The target is a YtxH domain-containing protein from Candidatus Magasanikbacteria, possibly a single domain of it.

Target sequence (residues written without a prefix): MGKFNKGVVLGGVLGAALVWLNTTTKGKEYRSKLVDHAAEVYERVKQEVQESGAMEKMNRNKYVALVKKTVDKYAIENDMAQNVKNMLVRLLSSQWTTFKKEIKK

Starting antibody Fv (heavy chain H: and light chain L:, each numbered sequentially): VH: EVQLQQSGPELVKPGASVKISCKASGYPFSSPLINWVKQSHGKSLEWIGDIDLDSGDTSYNQKFKARATLTVDKSSSTAYMELRSLTSEDSAVYYCVKAVEYSGTRYVLRVWGTGTTVTVSS VL: DIVMTQSPASLAVSLGQRATISCRASKSLYDEGKNFLHWYQQKPGQPPKLLIYLASTLFSGVPVRFSGSGSGTDFTLNIHPVEEEDVATYYCQHSLELPVTFGSGTKLEIK

The predicted pose of the binder on its target:
Amino acid sequence: MGKFNKGVVLGGVLGAALVWLNTTTKGKEYRSKLVDHAAEVYERVKQEVQESGAMEKMNRNKYVALVKKTVDKYAIENDMAQNVKNMLVRLLSSQWTTFKKEIKK
Amino acid sequence: EVQLQQSGPELVKPGASVKISCKASGYPFSSPLINWVKQSHGKSLEWIGDIDLDSGDTSYNQKFKARATLTVDKSSSTAYMELRSLTSEDSAVYYCVKAVEYSGTRYVLRVWGTGTTVTVSS
Amino acid sequence: DIVMTQSPASLAVSLGQRATISCRASKSLYDEGKNFLHWYQQKPGQPPKLLIYLASTLFSGVPVRFSGSGSGTDFTLNIHPVEEEDVATYYCQHSLELPVTFGSGTKLEIK
Repeated sequence: MGKFNKGVVLGGVLGAALVWLNTTTKGKEYRSKLVDHAAEVYERVKQEVQESGAMEKMNRNKYVALVKKTVDKYAIENDMAQNVKNMLVRLLSSQWTTFKKEIKK
Repeated sequence: EVQLQQSGPELVKPGASVKISCKASGYPFSSPLINWVKQSHGKSLEWIGDIDLDSGDTSYNQKFKARATLTVDKSSSTAYMELRSLTSEDSAVYYCVKAVEYSGTRYVLRVWGTGTTVTVSS
Repeated sequence: DIVMTQSPASLAVSLGQRATISCRASKSLYDEGKNFLHWYQQKPGQPPKLLIYLASTLFSGVPVRFSGSGSGTDFTLNIHPVEEEDVATYYCQHSLELPVTFGSGTKLEIK
């Protein structure tokens, strides 16, 4: 329940684009792959916070800054276009409440 | 990781033009940024310019701007570099390079193409 | 244009020893909390390959015996321990602003 939920993220952040993403085979494949990247980045952010011991000092602004930093490195490693980077940042920034609950356990 | 595939070697006369192709193997999220780099005599590296495969937007090194033209065929994901008014100093290996933007024009040159040898002989 | 000065031009190192390659920029490459300096390896007959980006971050698949350090105008690439497969020419390159420029290269050989 506190883990990154691919279905919730896709429905919440991408809602305005859901018609195309859900009505074509190519749109569904695009959506699935994008959410997989978002999940990978989320786990990297969580691991970095856990390893650094920063959990108690974490707030939304620090989380978003770490998301941006992590996406920057991830994009270089995965050959990602700037618009995809921006989308990942938006998707993951919306997950602060979920992230906060998961790291405060 | 698939390398960028470039057109084969060119032997040309002084004053001629050459047009080099670079086919990008991409995926839906792939960066559209292609840079071109000249390597003279197996050593000196010089940046020529860049092109965005999606928008066709370009930037040029002023050293090359008068003689170089970067274009794209978006449907085939192929970038082209044309270099005009060739001299012996243009004999070099030319690379296309897939880049990822960190911020603005601050790119990381991630993956280099196979290279195209251009020989200008009199 | 930013001038990138590499030294030495060539370097011969025994297997298992440390190779140290220096790169100096004519202008600070530090901005946005990062150093916009990258390192490439070019083996004979091959295109360059990215080794290190943003001064100190190893690119995926690069062995941990490669390391980058430095900030501002002075940067270092270290290889320790040197192995036979490291015979190559190494280039630094900045991406702070256009035009991007490269160092003149350092040829590493095994003695």

Every structure and effect here is a computer prediction, with no laboratory measurement behind it.

## Mutant 1

In CDR-H1, H:S31 rests against target D79 and hydrogen-bonds to it through its backbone. What does H:S31Y do?

Result: Computed binding goes down sharply, and no reliable pose emerges. A tyrosine ring probably crowds this close backbone pairing.

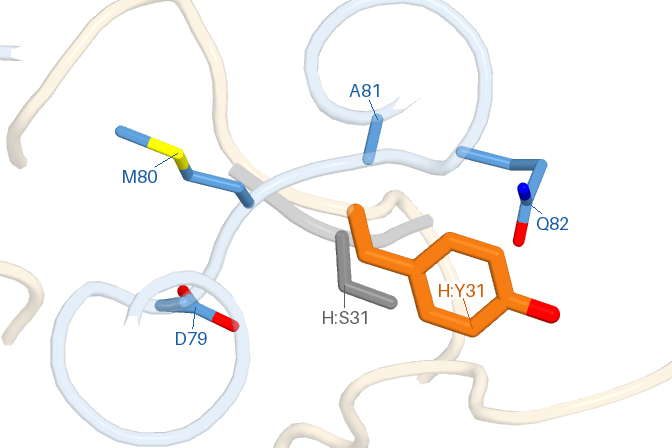
H:S31Y near D79, M80, A81 and Q82, with the old side chain gray, the new one orange and target residues blue. These views use one predicted model apiece and draw its polar contacts as dashes; the text counts only contacts that most of the models share.

## Mutant 2

In CDR-H3, H:K98 forms a salt bridge with D79, and H:V100 contacts A75, I76 and D79. H:R110 lies against D79 and hydrogen-bonds to the backbone of I76 and E77. How do H:K98M, H:V100I and H:R110Y fare together?

Result: Predicted affinity is far lower, with no dependable placement. Removing positive charge around the acidic D79 is a plausible cause, though no mutation is isolated.

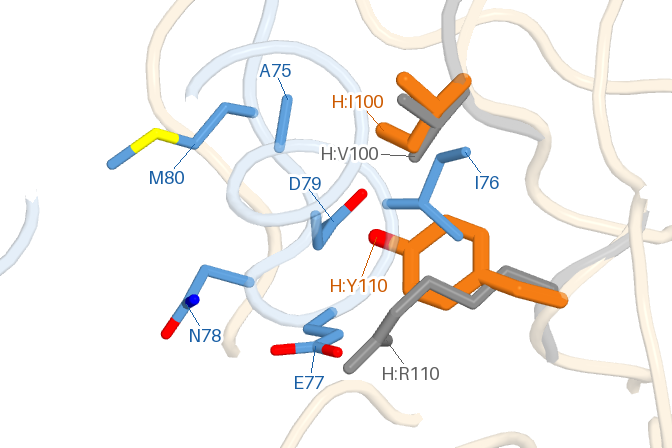
H:V100I and H:R110Y overlaid on the parent's pose, beside A75 through M80.

## Mutant 3

H:S30 hydrogen-bonds to D79, framework residue L:Y53 contacts I76, and L:F59 in CDR-L2 grazes I76 and E77. What follows from H:S30V, L:Y53I and L:F59L?

Result: The set is predicted to impair binding severely, leaving the pose uncertain. Valine lacks serine's hydroxyl, and the light chain gives up aromatic surface, so either loss could matter.

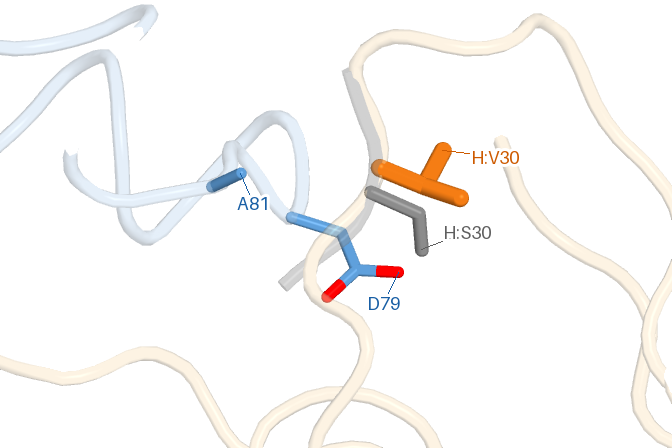
H:S30V with D79 and A81.

## Mutant 4

H:Y27 hydrogen-bonds to the N78 backbone. H:F29 nestles among Y30, K33, L34, H37 and V84 and pairs backbones with A81, while L:Y53 meets I76. What happens with H:Y27H, H:F29L and L:Y53D?

Result: Computed binding goes down steeply, and the complex cannot be modelled with confidence. Smaller CDR-H1 side chains may fit less well, and aspartate is a poor partner for the nonpolar I76.

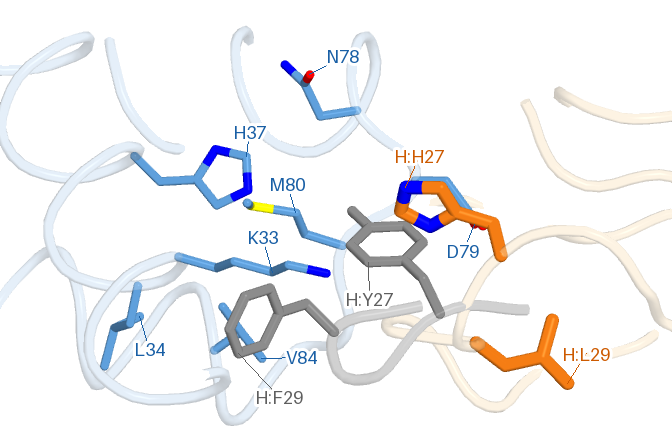
H:F29L and H:Y27H overlaid on the parent's pose, with K33, L34, H37, N78, D79, M80 and V84.

## Mutant 5

H:Y27 bonds to the N78 backbone, and L:Y53 and L:F59 border I76. What is the effect of H:Y27K, L:Y53W and L:F59D?

Result: Predicted affinity is much lower, with no trustworthy pose. The tyrosine's hydrogen bond may be lost, and the new aspartate may repel E77, but these effects cannot be separated.

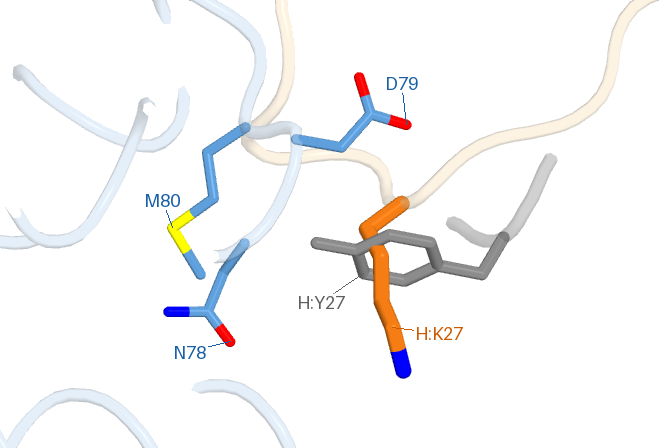
H:Y27K overlaid on the parent's pose, near N78, D79 and M80.

## Mutant 6

H:V108 in CDR-H3 sits against I76. How does H:V108N change things?

Result: This mutation alone is predicted to impair binding greatly, and no clear pose remains. Burying a polar amide against isoleucine probably costs hydration without offering a hydrogen bond in return.

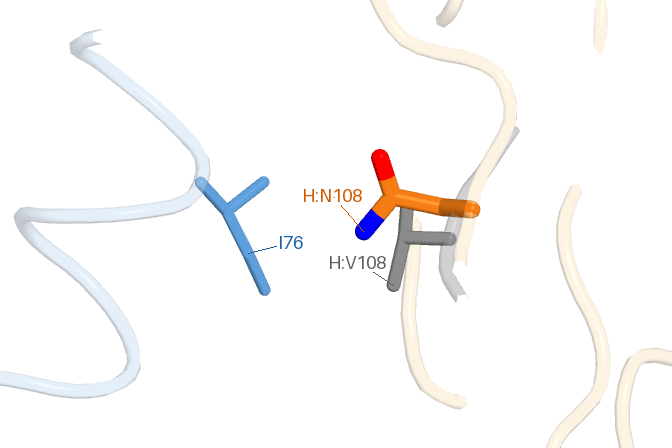
H:V108N beside I76.

## Mutant 7

H:F29 covers the patch around L34 and H37, and H:S30 bonds to D79. H:Y102 contacts D72 and reaches K85 with a backbone hydrogen bond. What do H:F29L, H:S30T and H:Y102S do?

Result: Computed binding goes down. Leucine keeps Y30, K33, V84 and the A81 pairing but misses L34 and H37. Threonine touches D79 without a hydrogen bond, the new serine only brushes K85, and H:Y27 releases N78. These losses likely outweigh a new contact between H:V111 and D79.

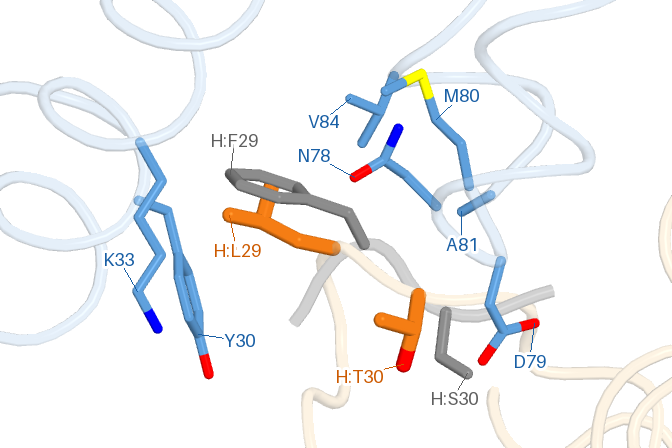
H:F29L and H:S30T with Y30, K33, N78, D79, M80, A81 and V84.

## Mutant 8

L:K34 in CDR-L1 makes only glancing contact with K69. What comes of L:K34D?

Result: Predicted affinity is higher, and this mutant becomes the parent. The aspartate forms a salt bridge with K69, and L:L54 now contacts K73. The reversal likely turns repulsion between lysines into attraction.

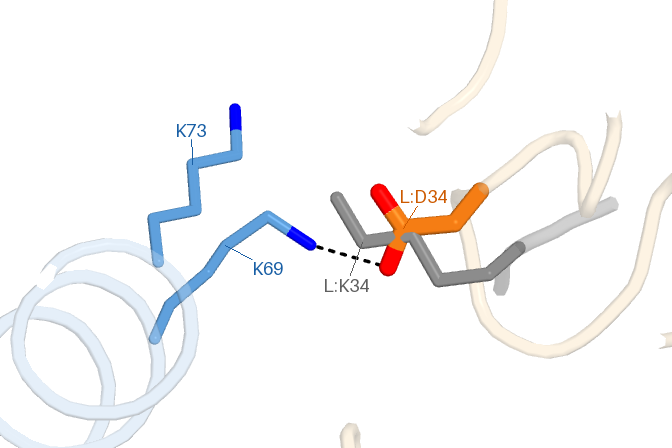
L:K34D with K69 and K73.

## Mutant 9

H:L53 in CDR-H2 has no lasting target contact, H:E101 bonds to K85 through its backbone, and H:V108 meets I76. How does the parent respond to H:L53R, H:E101L and H:V108I?

Result: The combination is predicted to improve binding and is carried forward. The arginine makes no stable contact, while leucine and isoleucine keep their predecessors' partners. Hydrogen bonds are gained from H:Y27 to the D79 backbone and from the H:Y102 backbone to K85. The loops may settle better, but the contacts do not show which mutation helps.

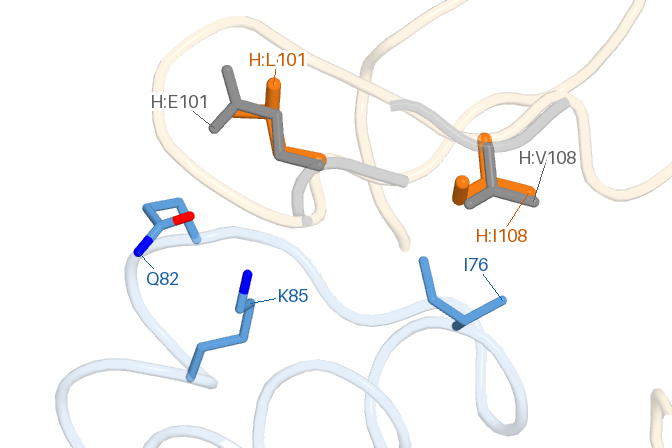
H:E101L and H:V108I with I76, Q82 and K85.

## Mutant 10

H:P28 leans on Y30, H:S30 hydrogen-bonds to D79, and H:P32 rests on A81. What do H:P28L, H:S30N and H:P32M bring?

Result: Computed binding goes down markedly. Leucine still meets Y30 and asparagine bonds to the D79 backbone, but methionine loses A81. H:Y27 loses its bonds to N78 and D79, and H:S31 part of its bonding to D79. The rigid prolines may have held the loop in shape.

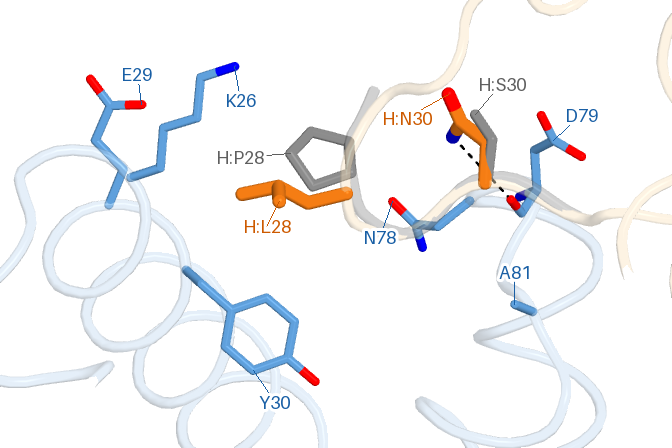
H:S30N and H:P28L with K26, E29, Y30, N78, D79 and A81.

## Mutant 11

H:S103 and H:Y107 in CDR-H3 have no consistent target partner, while H:I108 contacts I76. What happens with H:S103G, H:Y107S and the reversion H:I108V?

Result: Computed binding goes up, making this the new parent. The glycine backbone hydrogen-bonds to D72, the new serine stays clear of the target, and valine keeps I76. The L:E32 backbone now bonds to K69 and L:Y53 reaches K73, although H:Y102 lets go of K85. Glycine's flexibility may let the loop approach D72, but it is not tested alone.

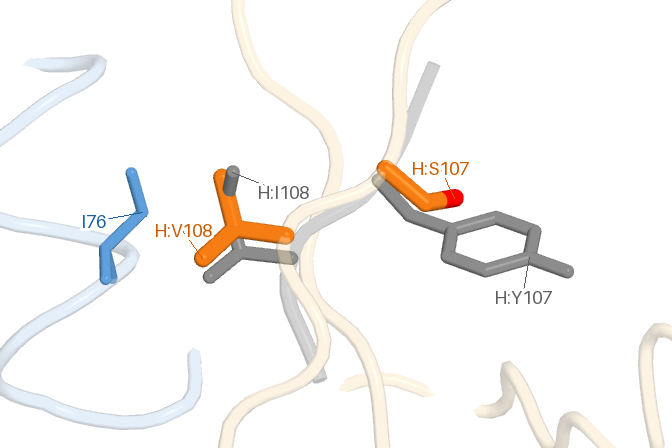
H:I108V and H:Y107S, with target I76.

## Mutant 12

H:F29 occupies its patch beside H37. In this parent, L:F59 lies against I76 and E77, and the L:S60 backbone bonds to E77. How do H:F29W, L:F59N and L:S60H fare?

Result: Predicted affinity is lower. Tryptophan keeps the patch except for H37. Neither new light-chain residue holds the target, and L:Y53 loses E77. The weakened grip around E77 may matter as much as the larger ring.

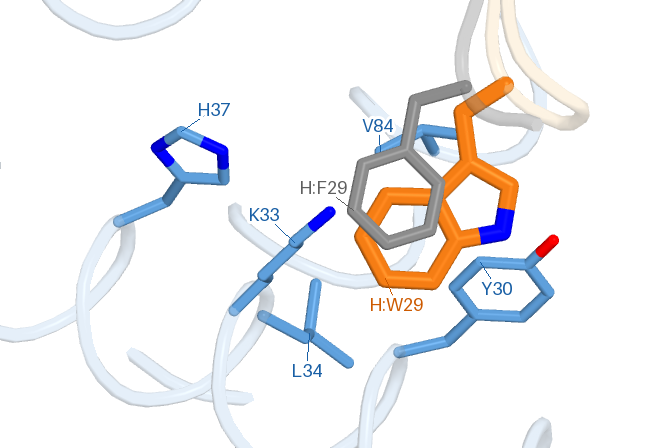
H:F29W among Y30, K33, L34, H37 and V84.

## Mutant 13

H:S31 and H:K98 both engage D79. L:Y53 contacts K73, I76 and E77 and hydrogen-bonds to E77. What is the effect of H:S31F, H:K98Y and L:Y53Q?

Result: They are predicted to impair binding heavily, with no convincing pose. As in mutant 1, a ring replacing H:S31 may crowd D79, and here the salt bridge is removed too.

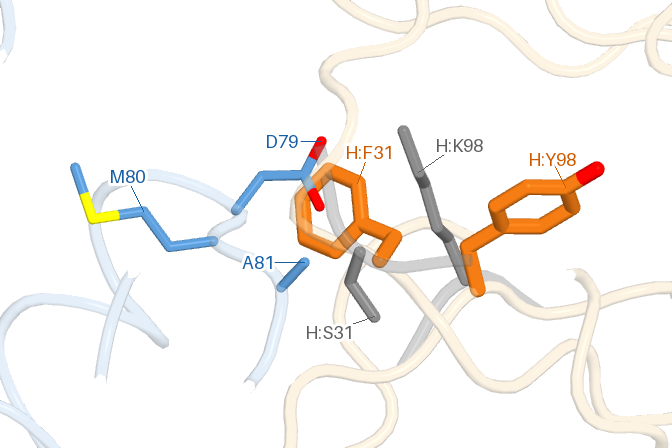
H:S31F and H:K98Y overlaid on the parent's pose, near D79, M80 and A81.

## Mutant 14

H:Y27 bonds to the backbone of N78 and D79, H:K98 pairs with the D79 charge, and H:G104 skims Q82 and K85. What follows from H:Y27W, H:K98G and H:G104N?

Result: Computed binding goes down. Tryptophan shifts onto K33, H37 and M80, and the new glycine has no partner. Asparagine bonds to Q82, the H:G103 backbone bonds to Q82 and K85, and H:V2 touches D79. These gains apparently fall short of replacing the salt bridge and the tyrosine's hydrogen bonds.

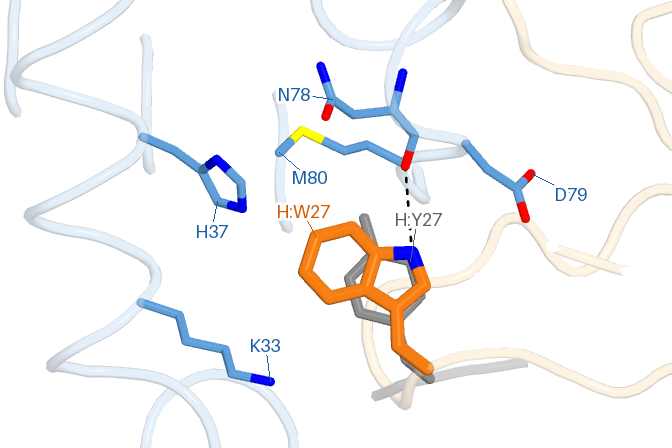
H:Y27W with K33, H37, N78, D79 and M80.

## Mutant 15

H:K98 lies against D79 and forms a salt bridge with it. What does H:K98L do by itself?

Result: Predicted affinity is far lower. Leucine does not engage D79, H:Y27 loses N78, and H:F29 slips off Y30 and L34, though H:Y102 gains K73. The salt bridge seems to help seat CDR-H1 as well, consistent with the decline of every mutant that replaces this lysine.

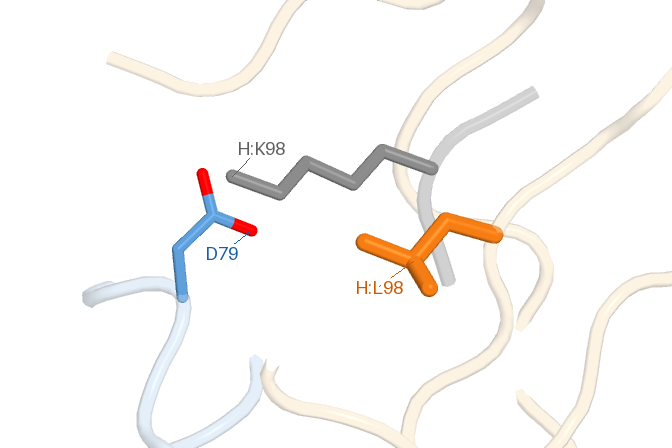
H:K98L beside D79.

## Mutant 16

L:L58 in CDR-L2 only just reaches E77. What does L:L58V do?

Result: Computed binding is essentially unchanged, and the parent stays. Valine is equally marginal to E77, so this conservative swap probably has little to disturb.

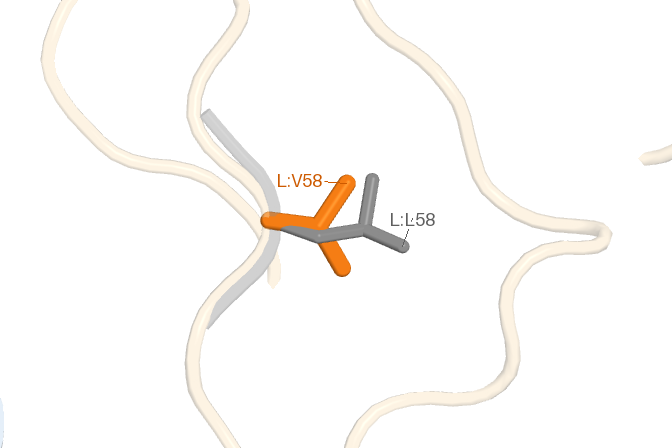
L:L58V, with no target residue near enough to be drawn.

## The final design

Mutant 11 is the best overall, with a confidently modelled interface and far higher predicted affinity than the start. It carries L:K34D, H:L53R, H:E101L, H:S103G and H:Y107S.

Final sequence: VH: EVQLQQSGPELVKPGASVKISCKASGYPFSSPLINWVKQSHGKSLEWIGDIDRDSGDTSYNQKFKARATLTVDKSSSTAYMELRSLTSEDSAVYYCVKAVLYGGTRSVLRVWGTGTTVTVSS VL: DIVMTQSPASLAVSLGQRATISCRASKSLYDEGDNFLHWYQQKPGQPPKLLIYLASTLFSGVPVRFSGSGSGTDFTLNIHPVEEEDVATYYCQHSLELPVTFGSGTKLEIK

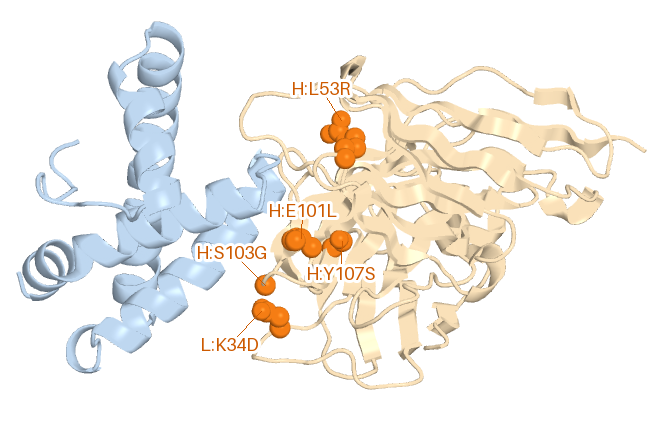
The whole final complex, with the target pale blue, the binder pale orange and side chains that differ from the start as orange spheres.

## What this target wants

The predictions favor a binder centered on D79, in a loop between helices. It takes a positive partner at H:K98, supported by H:R110, and hydrogen bonds from H:Y27 and the small H:S30 and H:S31. Nearby, H:F29 covers Y30, K33, L34, H37 and V84, with H:P28 and H:P32 possibly bracing its loop.

I76 favors nonpolar company: valine or isoleucine in place at H:V108, along with H:V100 and the rings of H:Y102, L:Y53 and L:F59. At the edge, K69 favors an acidic partner, L:D34, while backbone bonds from H:G103 and H:L101 reach D72 and K85.

The clearest things to avoid, each shown by a single mutation, are a bulky ring replacing H:S31, loss of the charge at H:K98, a polar replacement for H:V108, and a lysine facing K69. Replacing the CDR-H1 aromatics or prolines, or L:Y53 and L:F59, also looks unfavorable in the predictions, though that evidence comes only from combined mutations.